Interviewer: The target is N-acetylglutamate synthase from Anaerolineales, possibly a single domain of it: MNPDKEIRFLPFQAEDQAAVKALILAGLAGHWGTLDLSLNPDLNDIGRSYAGAYFLVAWQGQTVVGTGALVPLSADTAQIVRMSVAAGLRRKGIGGQILARLCDHARLNGLQKIILETTATWQDVIEFYQTHGFRITHYQDGDAYFVLALSA

The starting binder is a 94-residue minibinder: MEKEDFETREEYYAYLYFFQRAARLQERLQAALKRGVRDYDRIEELFEALFERIEEARRYVPGPDSEEYREYARRLRKAEDLYAEFQAERAADQ

A model of the two together, with the target as the first chain:
Amino acid sequence: MNPDKEIRFLPFQAEDQAAVKALILAGLAGHWGTLDLSLNPDLNDIGRSYAGAYFLVAWQGQTVVGTGALVPLSADTAQIVRMSVAAGLRRKGIGGQILARLCDHARLNGLQKIILETTATWQDVIEFYQTHGFRITHYQDGDAYFVLALSA
Amino acid sequence: MEKEDFETREEYYAYLYFFQRAARLQERLQAALKRGVRDYDRIEELFEALFERIEEARRYVPGPDSEEYREYARRLRKAEDLYAEFQAERAADQ
């Protein structure tokens, strides 16, 4: 295996800040056609904002190619936020590998379920989560709401 | 979160959750206004939902001396400005 081609999954570290923020903002700009930094203040200091949470970064060589975060909301429930994959590397399984690791982390910490939300019209994203066992619970205000029950 | 106005990590994560929900709806509205409004009644409903989400998020915002309160206040002001922009566009189309 060529190490420079292998995808490595590592928890966020302070030196990753600029590269991780840039990847996530590029995805938001692509989705919305505009970018409003004031609506995403958690990205200004990811280490502080996600302290105690599990923020995972995917690397190909020295390039950040994906992210995802698992944030506890209660003793039995966590939310997935900030899922992102570099535009040129989608459909290569990186998103699925991030998601699997977040779910494994949730199981290891005794959580009972994971929730998340995404835009209701983003069919590829909806299908991605459904393929990984997430079920839509409802729609509200343009978002689809999902749950994954974790094994007891 | 040392010296934060939140007593627990769970309180901070609730704040983050509700703020991100409000932010996502506001991004959707900003994009809709940029593209040109096609259904004014629908966009009005989404603004009502946005202000409800902002008010919901307020419950988790620490006191007025916190950075989180300043972020909340900036968010609210931007939402109000966006709504005023929408109202002006609606009036011009009558």

What does the site look like?

Designer: On the target, it runs from Trp32, Leu39 and Pro41, past Arg48 and the Ala51 to Ala53 loop, across strands bearing Val71, Leu73 and Glu117, to an acidic loop with Asp141 and Asp143. The binder lays its first helix along this surface, flanked by its other two. All structures and outcomes here are model predictions, so experiments might show something different.

Interviewer: Each round changes the best binder so far, the baseline. What does Arg75Ile do, in the third helix?

Designer: It is predicted to bind more tightly, and becomes the baseline. Both side chains rest against the target's Leu39, but isoleucine offers that nonpolar neighbor a compact hydrocarbon surface with no charge, probably a better match. Elsewhere, binder Arg21 comes up against target Glu117, and binder Arg74 against target Ser38.

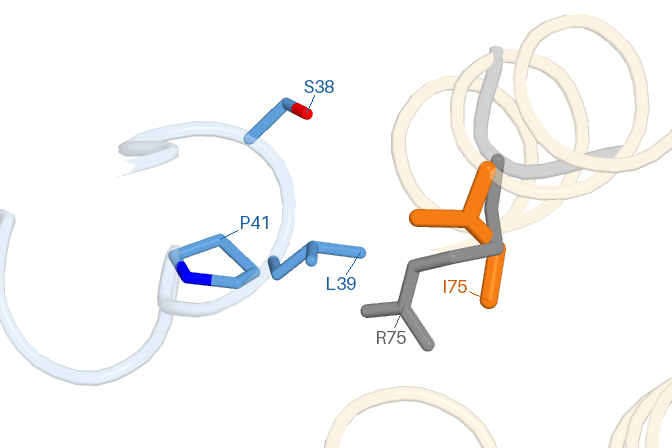
Arg75Ile near target Ser38, Leu39 and Pro41, with the old side chain gray, the new one orange and target residues blue. Here and below, any dashes link polar atoms that lie close in one sampled model; only those that persist from model to model count as bonds in the text.

Interviewer: What about Glu2Pro, near the N-terminus, with Tyr12Lys in the first helix?

Designer: The pair is computed to be favorable, so both carry forward. Tyr12 lay against target Ser49, whereas Lys12 hydrogen-bonds to the backbone of target Arg48. Glu2 only grazed that arginine and Pro2 has no lasting contact, but binder Asp5 now forms a salt bridge with it. Either swap could be responsible.

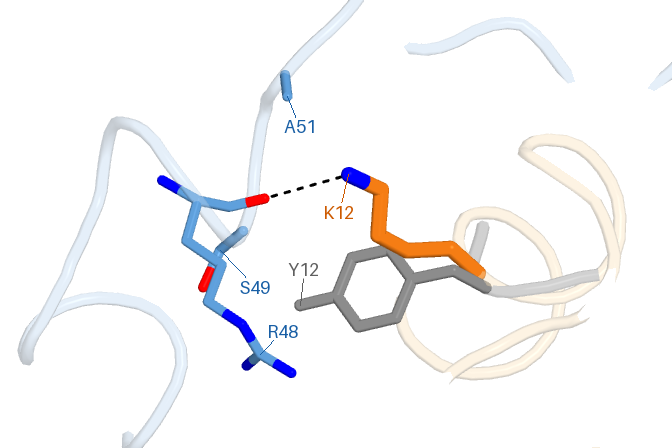
Tyr12Lys beside target Arg48, Ser49 and Ala51.

Interviewer: And Leu16Phe, one turn further along?

Designer: That is less likely to bind, by the model, so leucine stays. Leu16 fits against the target's Asp42, Tyr50 and Val71. Phenylalanine trades Asp42 for Val81, and binder Gln20 loses its hydrogen bond to Tyr50. The larger ring seems to disturb the polar contact next door.

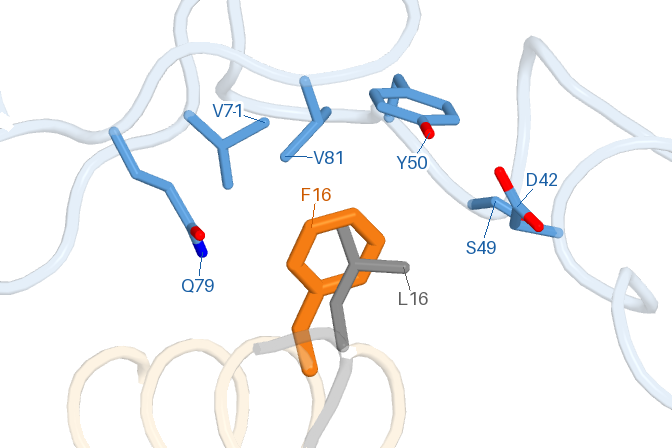
Leu16Phe among target Asp42, Tyr50, Val71 and Val81.

Interviewer: How do Tyr13Leu and Leu25Asp fare, both in the first helix?

Designer: They are far inferior by the score, and are dropped. No reliable bound structure emerges, so only the old contacts can guide us. Tyr13 hydrogen-bonds to the backbone of target Ala51, Gly52 and Ala53 while lying against Val71 and Pro72, and leucine has no hydroxyl for such bonds. Leu25 only brushes target Asp141, though an aspartate there might repel it. Both swaps are suspects.

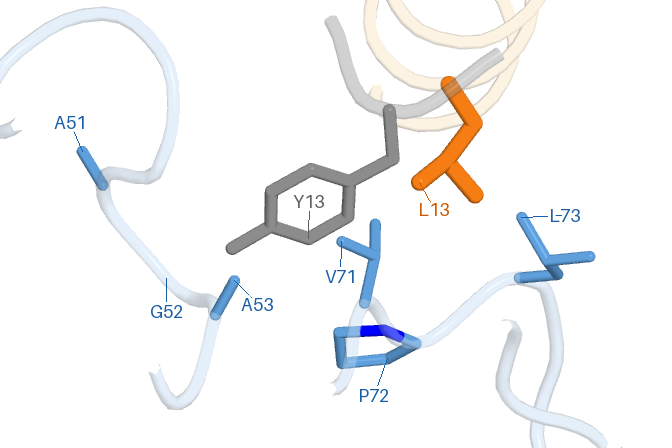
Tyr13Leu with target Ala51, Gly52, Ala53, Val71 and Pro72.

Interviewer: What happens with Lys34Leu, late in the first helix, and Glu68Asp in the third?

Designer: Predicted binding is about the same, and the baseline stands. Leu34 has less contact with target Thr34 than the lysine did, while the shorter Asp68 keeps the salt bridge to target Arg48. This edge of the site appears to tolerate either acid.

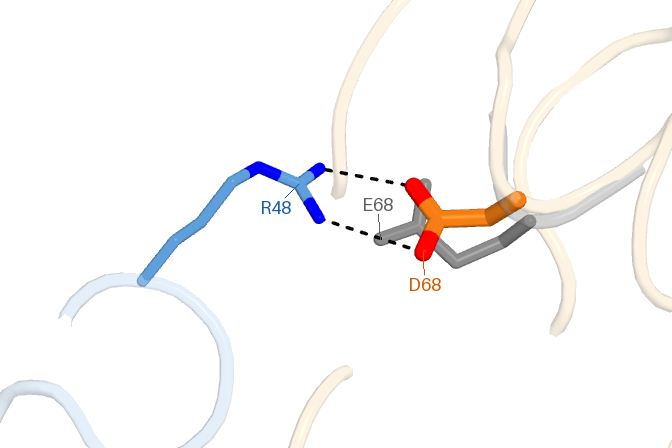
Glu68Asp next to target Arg48.

Interviewer: And Phe19Ile with Gln26Lys, in the first helix?

Designer: The model makes this version much less likely to bind, and neither swap is kept. Phe19 sat against target Pro41, and Gln26 against target Leu39. Isoleucine lacks the flat face that suits a proline ring, and lysine brings a charge near leucine. Those are only possibilities, since the variant has no trustworthy placement on the target.

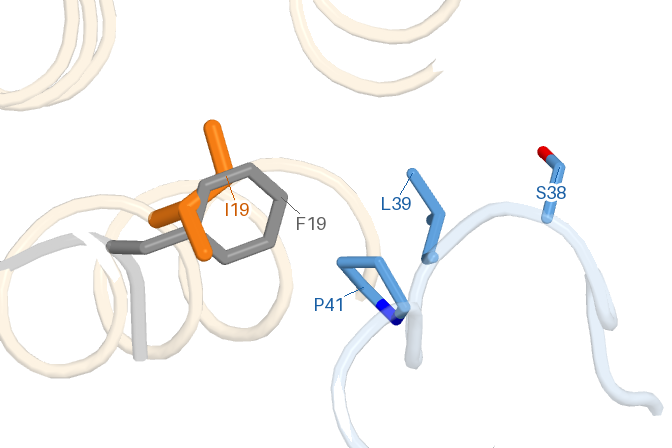
Phe19Ile near target Ser38, Leu39 and Pro41.

Interviewer: What if Lys12Tyr and Ile75Arg restore those starting residues?

Designer: The design is predicted to bind much more weakly, so Lys12 and Ile75 remain. Tyr12 bonds to the backbone of target Ser49 instead of Arg48, and Arg75 still meets target Leu39. Binder Asp5 loses its bridge to Arg48, and binder Leu16 its contact with target Asp42. This agrees with the earlier gains, and shows that Pro2 alone does not secure the Asp5 bridge.

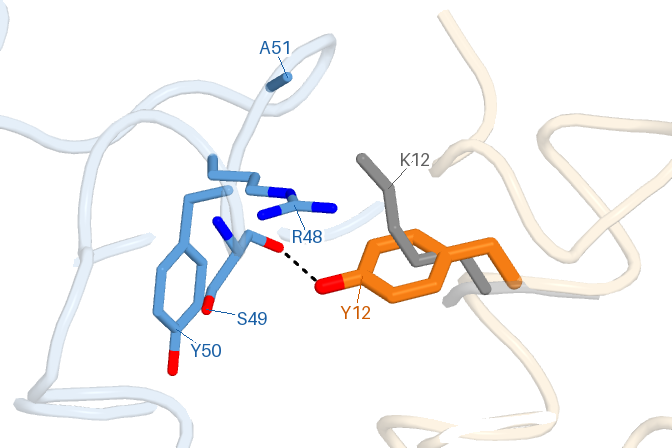
Lys12Tyr alongside target Arg48, Ser49, Tyr50 and Ala51.

Interviewer: What does Arg24Gln do, midway along the first helix?

Designer: It is computed to be strongly unfavorable, and arginine stays. Arg24 forms salt bridges with both Glu117 and Asp143 of the target. Glutamine hydrogen-bonds to target Thr119 and Asp143, but is shorter and neutral. As this swap comes alone, it is good evidence that hydrogen bonds cannot replace a long, positive side chain between these acids.

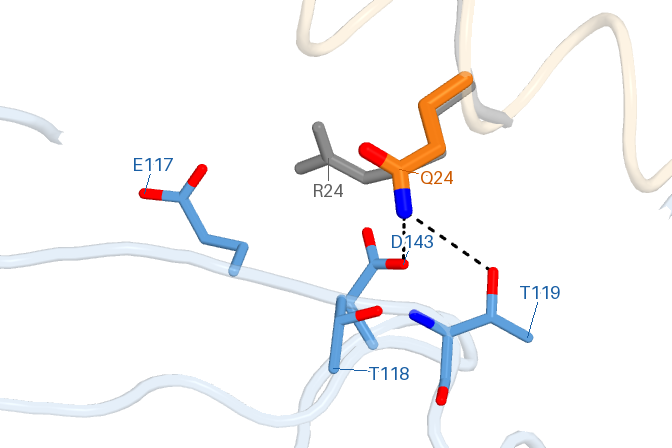
Arg24Gln with target Glu117, Thr119 and Asp143.

Interviewer: How about Tyr17His and Arg28Gln, on the same helix?

Designer: By the score the pair is inferior, and it is set aside. His17 keeps target Leu73 and bonds to Gln79, but loses the tyrosine's hydrogen bond to Glu117. Arg28 bridged to target Asp143 and bonded to Thr119 and the backbone of Asp141 and Gly142, whereas Gln28 only leans on Trp32. Both loosen the hold on the acidic region, so either could explain the drop.

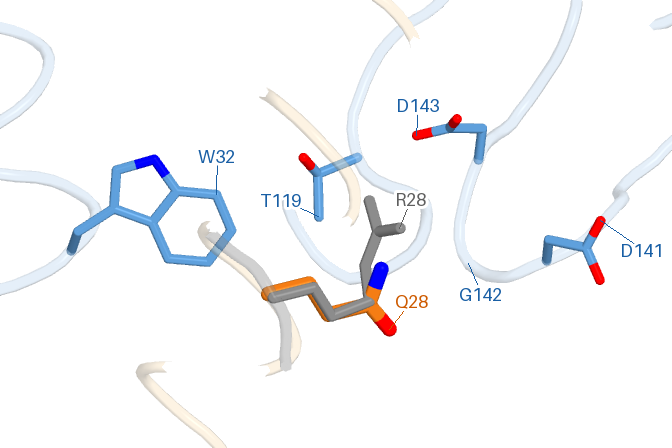
Arg28Gln among target Trp32, Thr119, Asp141, Gly142 and Asp143.

Interviewer: And Tyr13Ile together with Glu27Asp?

Designer: Much weaker binding is predicted, and both are discarded. Again there is no dependable complex to inspect. Isoleucine cannot supply Tyr13's bonds to the target loop, and aspartate has less reach than Glu27, which lies against target Trp32 and Leu39. Both aliphatic replacements for Tyr13 fare badly, which points toward the tyrosine, although each has a companion swap.

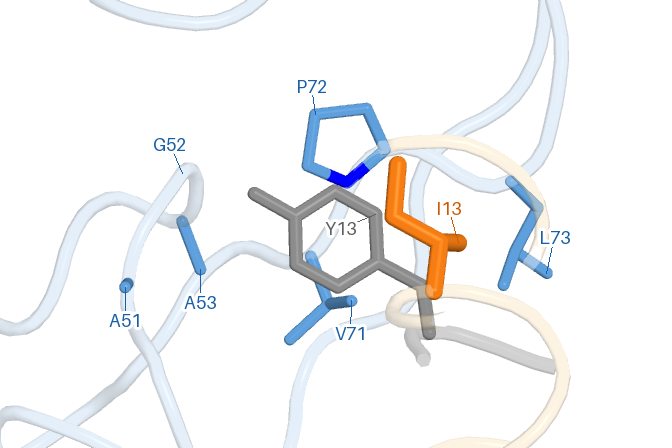
Tyr13Ile with target Ala51, Gly52, Ala53, Val71 and Pro72.

Interviewer: What comes of Arg24Ala with Arg28Asn?

Designer: This combination is far inferior by the score, so the arginines remain. Ala24 just skims target Trp32, and Asn28 rests on it. Neither retains any bonds to the target's Glu117 or Asp143. That fits the need for positive charge suggested by Arg24Gln, without telling us how much Asn28 adds to the loss.

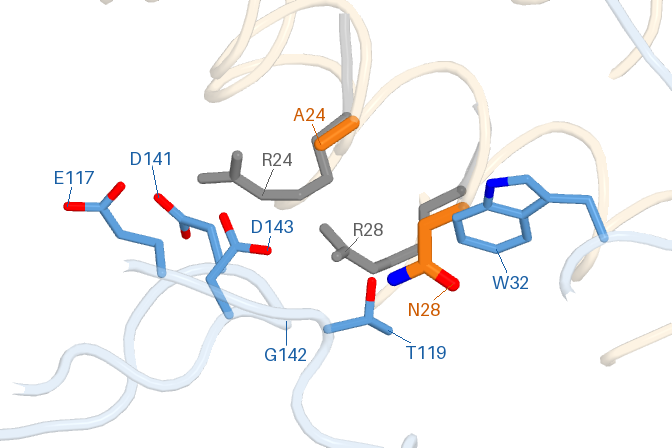
Arg24Ala and Arg28Asn near target Trp32, Glu117 and Asp143.

Interviewer: What about Phe19Tyr with Arg24Lys?

Designer: They are computed to be unfavorable, and are not kept. Tyr19 stays on target Pro41 and adds a hydrogen bond to the backbone of Ser38. Lys24 bridges to target Asp143 but not Glu117. Binder Tyr17 also loses its bond to Glu117, and binder Arg53 its bridge to Asp143. Arginine's broad, forked tip may span the acids better than lysine's amine, though Tyr19 could contribute to the result.

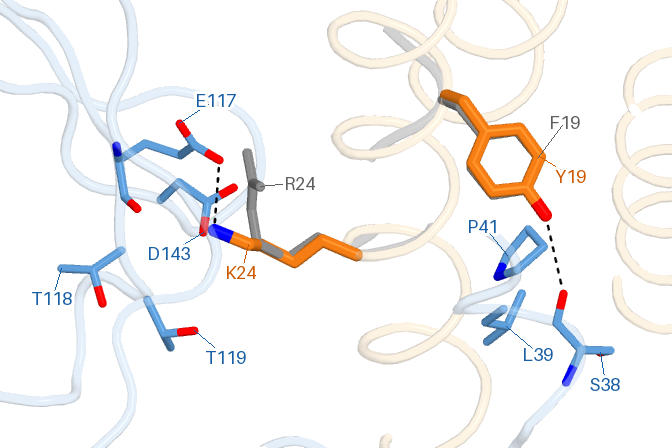
Arg24Lys and Phe19Tyr with target Ser38, Pro41, Glu117 and Asp143.

Interviewer: In the third helix, how do Glu71His and Tyr72Val do?

Designer: This design is more likely to bind, by the model, and takes over as the baseline. His71 lies against target Pro41, as the glutamate did, and position 72 makes no persistent target contact either way. Binder Phe19 now reaches target Leu39, and binder Ile75 reaches target Ser38. A ring may suit the proline better, or valine may let the helices settle differently. The contacts don't decide between these.

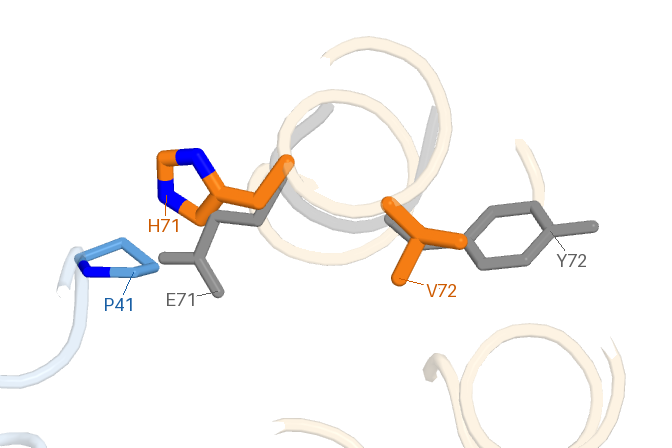
Glu71His and Tyr72Val, shown with target Pro41.

Interviewer: And Tyr17Leu with Arg21Ile, in the first helix?

Designer: The pair is predicted to bind far more weakly, leaving the baseline in place. Leu17 still touches target Leu73 and Gln79, and Ile21 still touches Glu117. But Tyr17's hydrogen bond and Arg21's salt bridge to that glutamate are gone. Replacing a carboxylate's polar partners with hydrocarbon is probably costly.

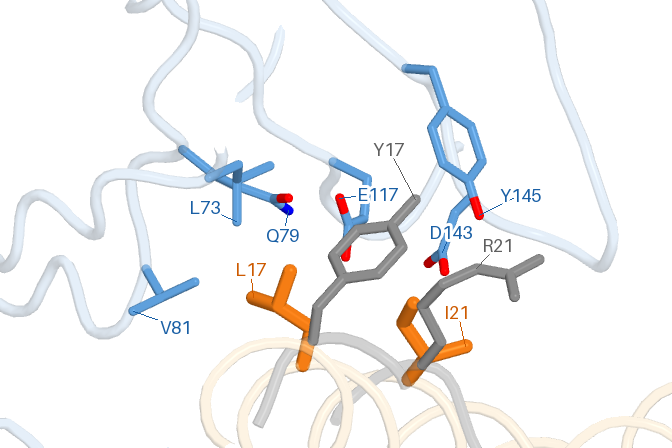
Tyr17Leu and Arg21Ile around target Leu73, Gln79 and Glu117.

Interviewer: What is the result for Ala23Leu and Gln26Ile?

Designer: It is computed to be very unfavorable, and neither carries forward. Both positions touch target Leu39 before and after. However, binder Phe19 loses Leu39, binder Tyr17 loses its bond to target Glu117, and binder Arg21 no longer rests against that acid. Extra bulk may shift the helix, so a nonpolar neighbor does not always invite a bigger hydrophobic residue.

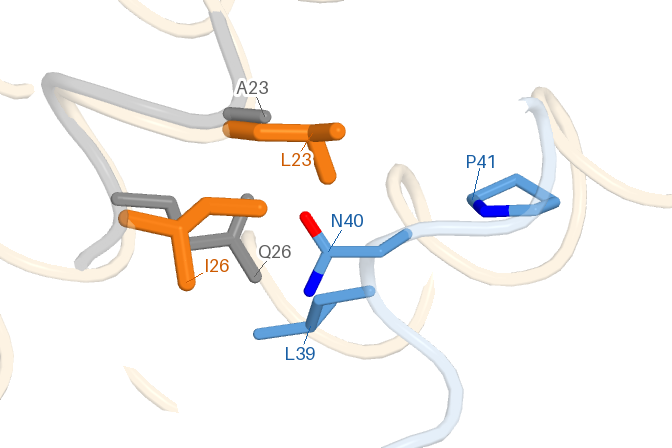
Ala23Leu and Gln26Ile beside target Leu39, Asn40 and Pro41.

Interviewer: How about Lys12His and Arg28Lys?

Designer: The score is essentially level, so the baseline is retained. His12 bonds to the backbone of target Ser49 in place of Arg48 and Ala51. Lys28 gives up the arginine's hydrogen bonds but keeps the salt bridge to target Asp143, and lies against Trp32, Thr119 and Gly142. Set beside the glutamine and asparagine variants, this suggests that charge is what counts most at 28.

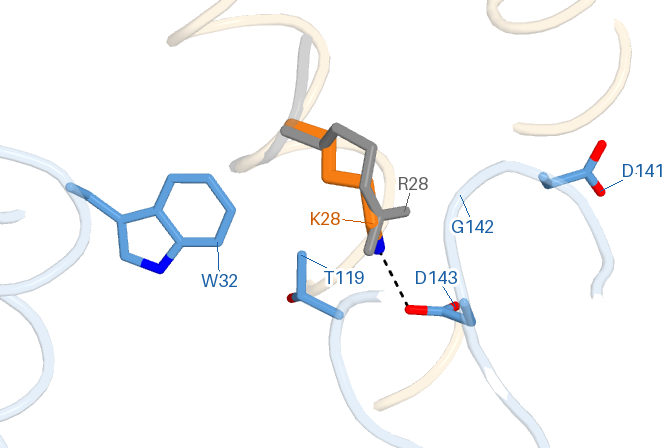
Arg28Lys among target Trp32, Thr119, Gly142 and Asp143.

Interviewer: And Lys12Ile by itself?

Designer: Predicted binding hardly changes, and lysine stays. Isoleucine loses the bonds to the backbone of target Arg48 and Ala51, making only glancing contact with Arg48 and Ser49. Those bonds therefore look dispensable. The earlier gain may owe more to removing tyrosine, or to Pro2, than to lysine itself.

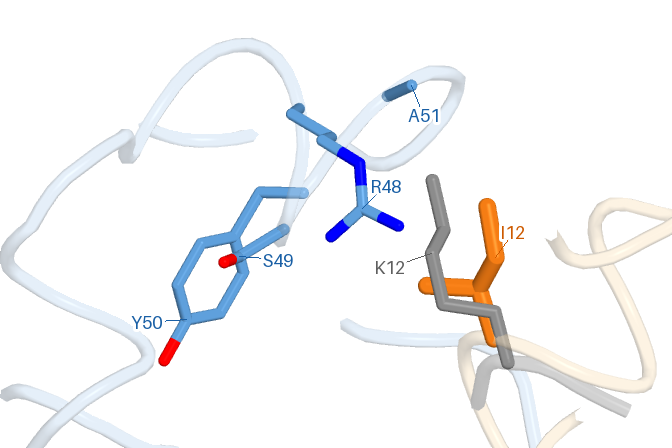
Lys12Ile alongside target Arg48, Ser49, Tyr50 and Ala51.

Interviewer: Which design comes out best overall?

Designer: The one carrying Glu2Pro, Tyr12Lys, Glu71His, Tyr72Val and Arg75Ile. It is far superior to the start by the score, and its interface is predicted with confidence. Its sequence is: MPKEDFETREEKYAYLYFFQRAARLQERLQAALKRGVRDYDRIEELFEALFERIEEARRYVPGPDSEEYRHVARILRKAEDLYAEFQAERAADQ

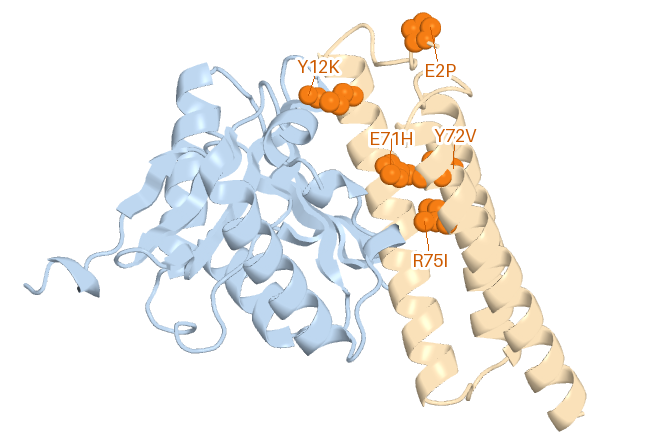
The whole final complex, with the target pale blue, the binder pale orange and side chains that differ from the start as orange spheres.

Interviewer: So what does this target want from a binder?

Designer: The predictions favor a helix that brings positive and polar groups to the target's Glu117 and Asp143. The clearest case is arginine at binder position 24, supported by Tyr17, Arg21 and either arginine or lysine at 28. They also favor keeping Tyr13 against the target's Ala51 to Ala53 loop, and leucine over phenylalanine at 16, beside Gln20.

Around the target's Leu39 and Pro41, they favor isoleucine at binder position 75 and, less certainly, Phe19, a small residue at 23, and His71 paired with Val72. Binder positions 12, 34 and 68 look more forgiving, although tyrosine at 12 is doubtful. The changes to avoid are removing charged or polar partners from the acidic patch, making either interface tyrosine aliphatic, and adding bulk where the first helix already fits closely.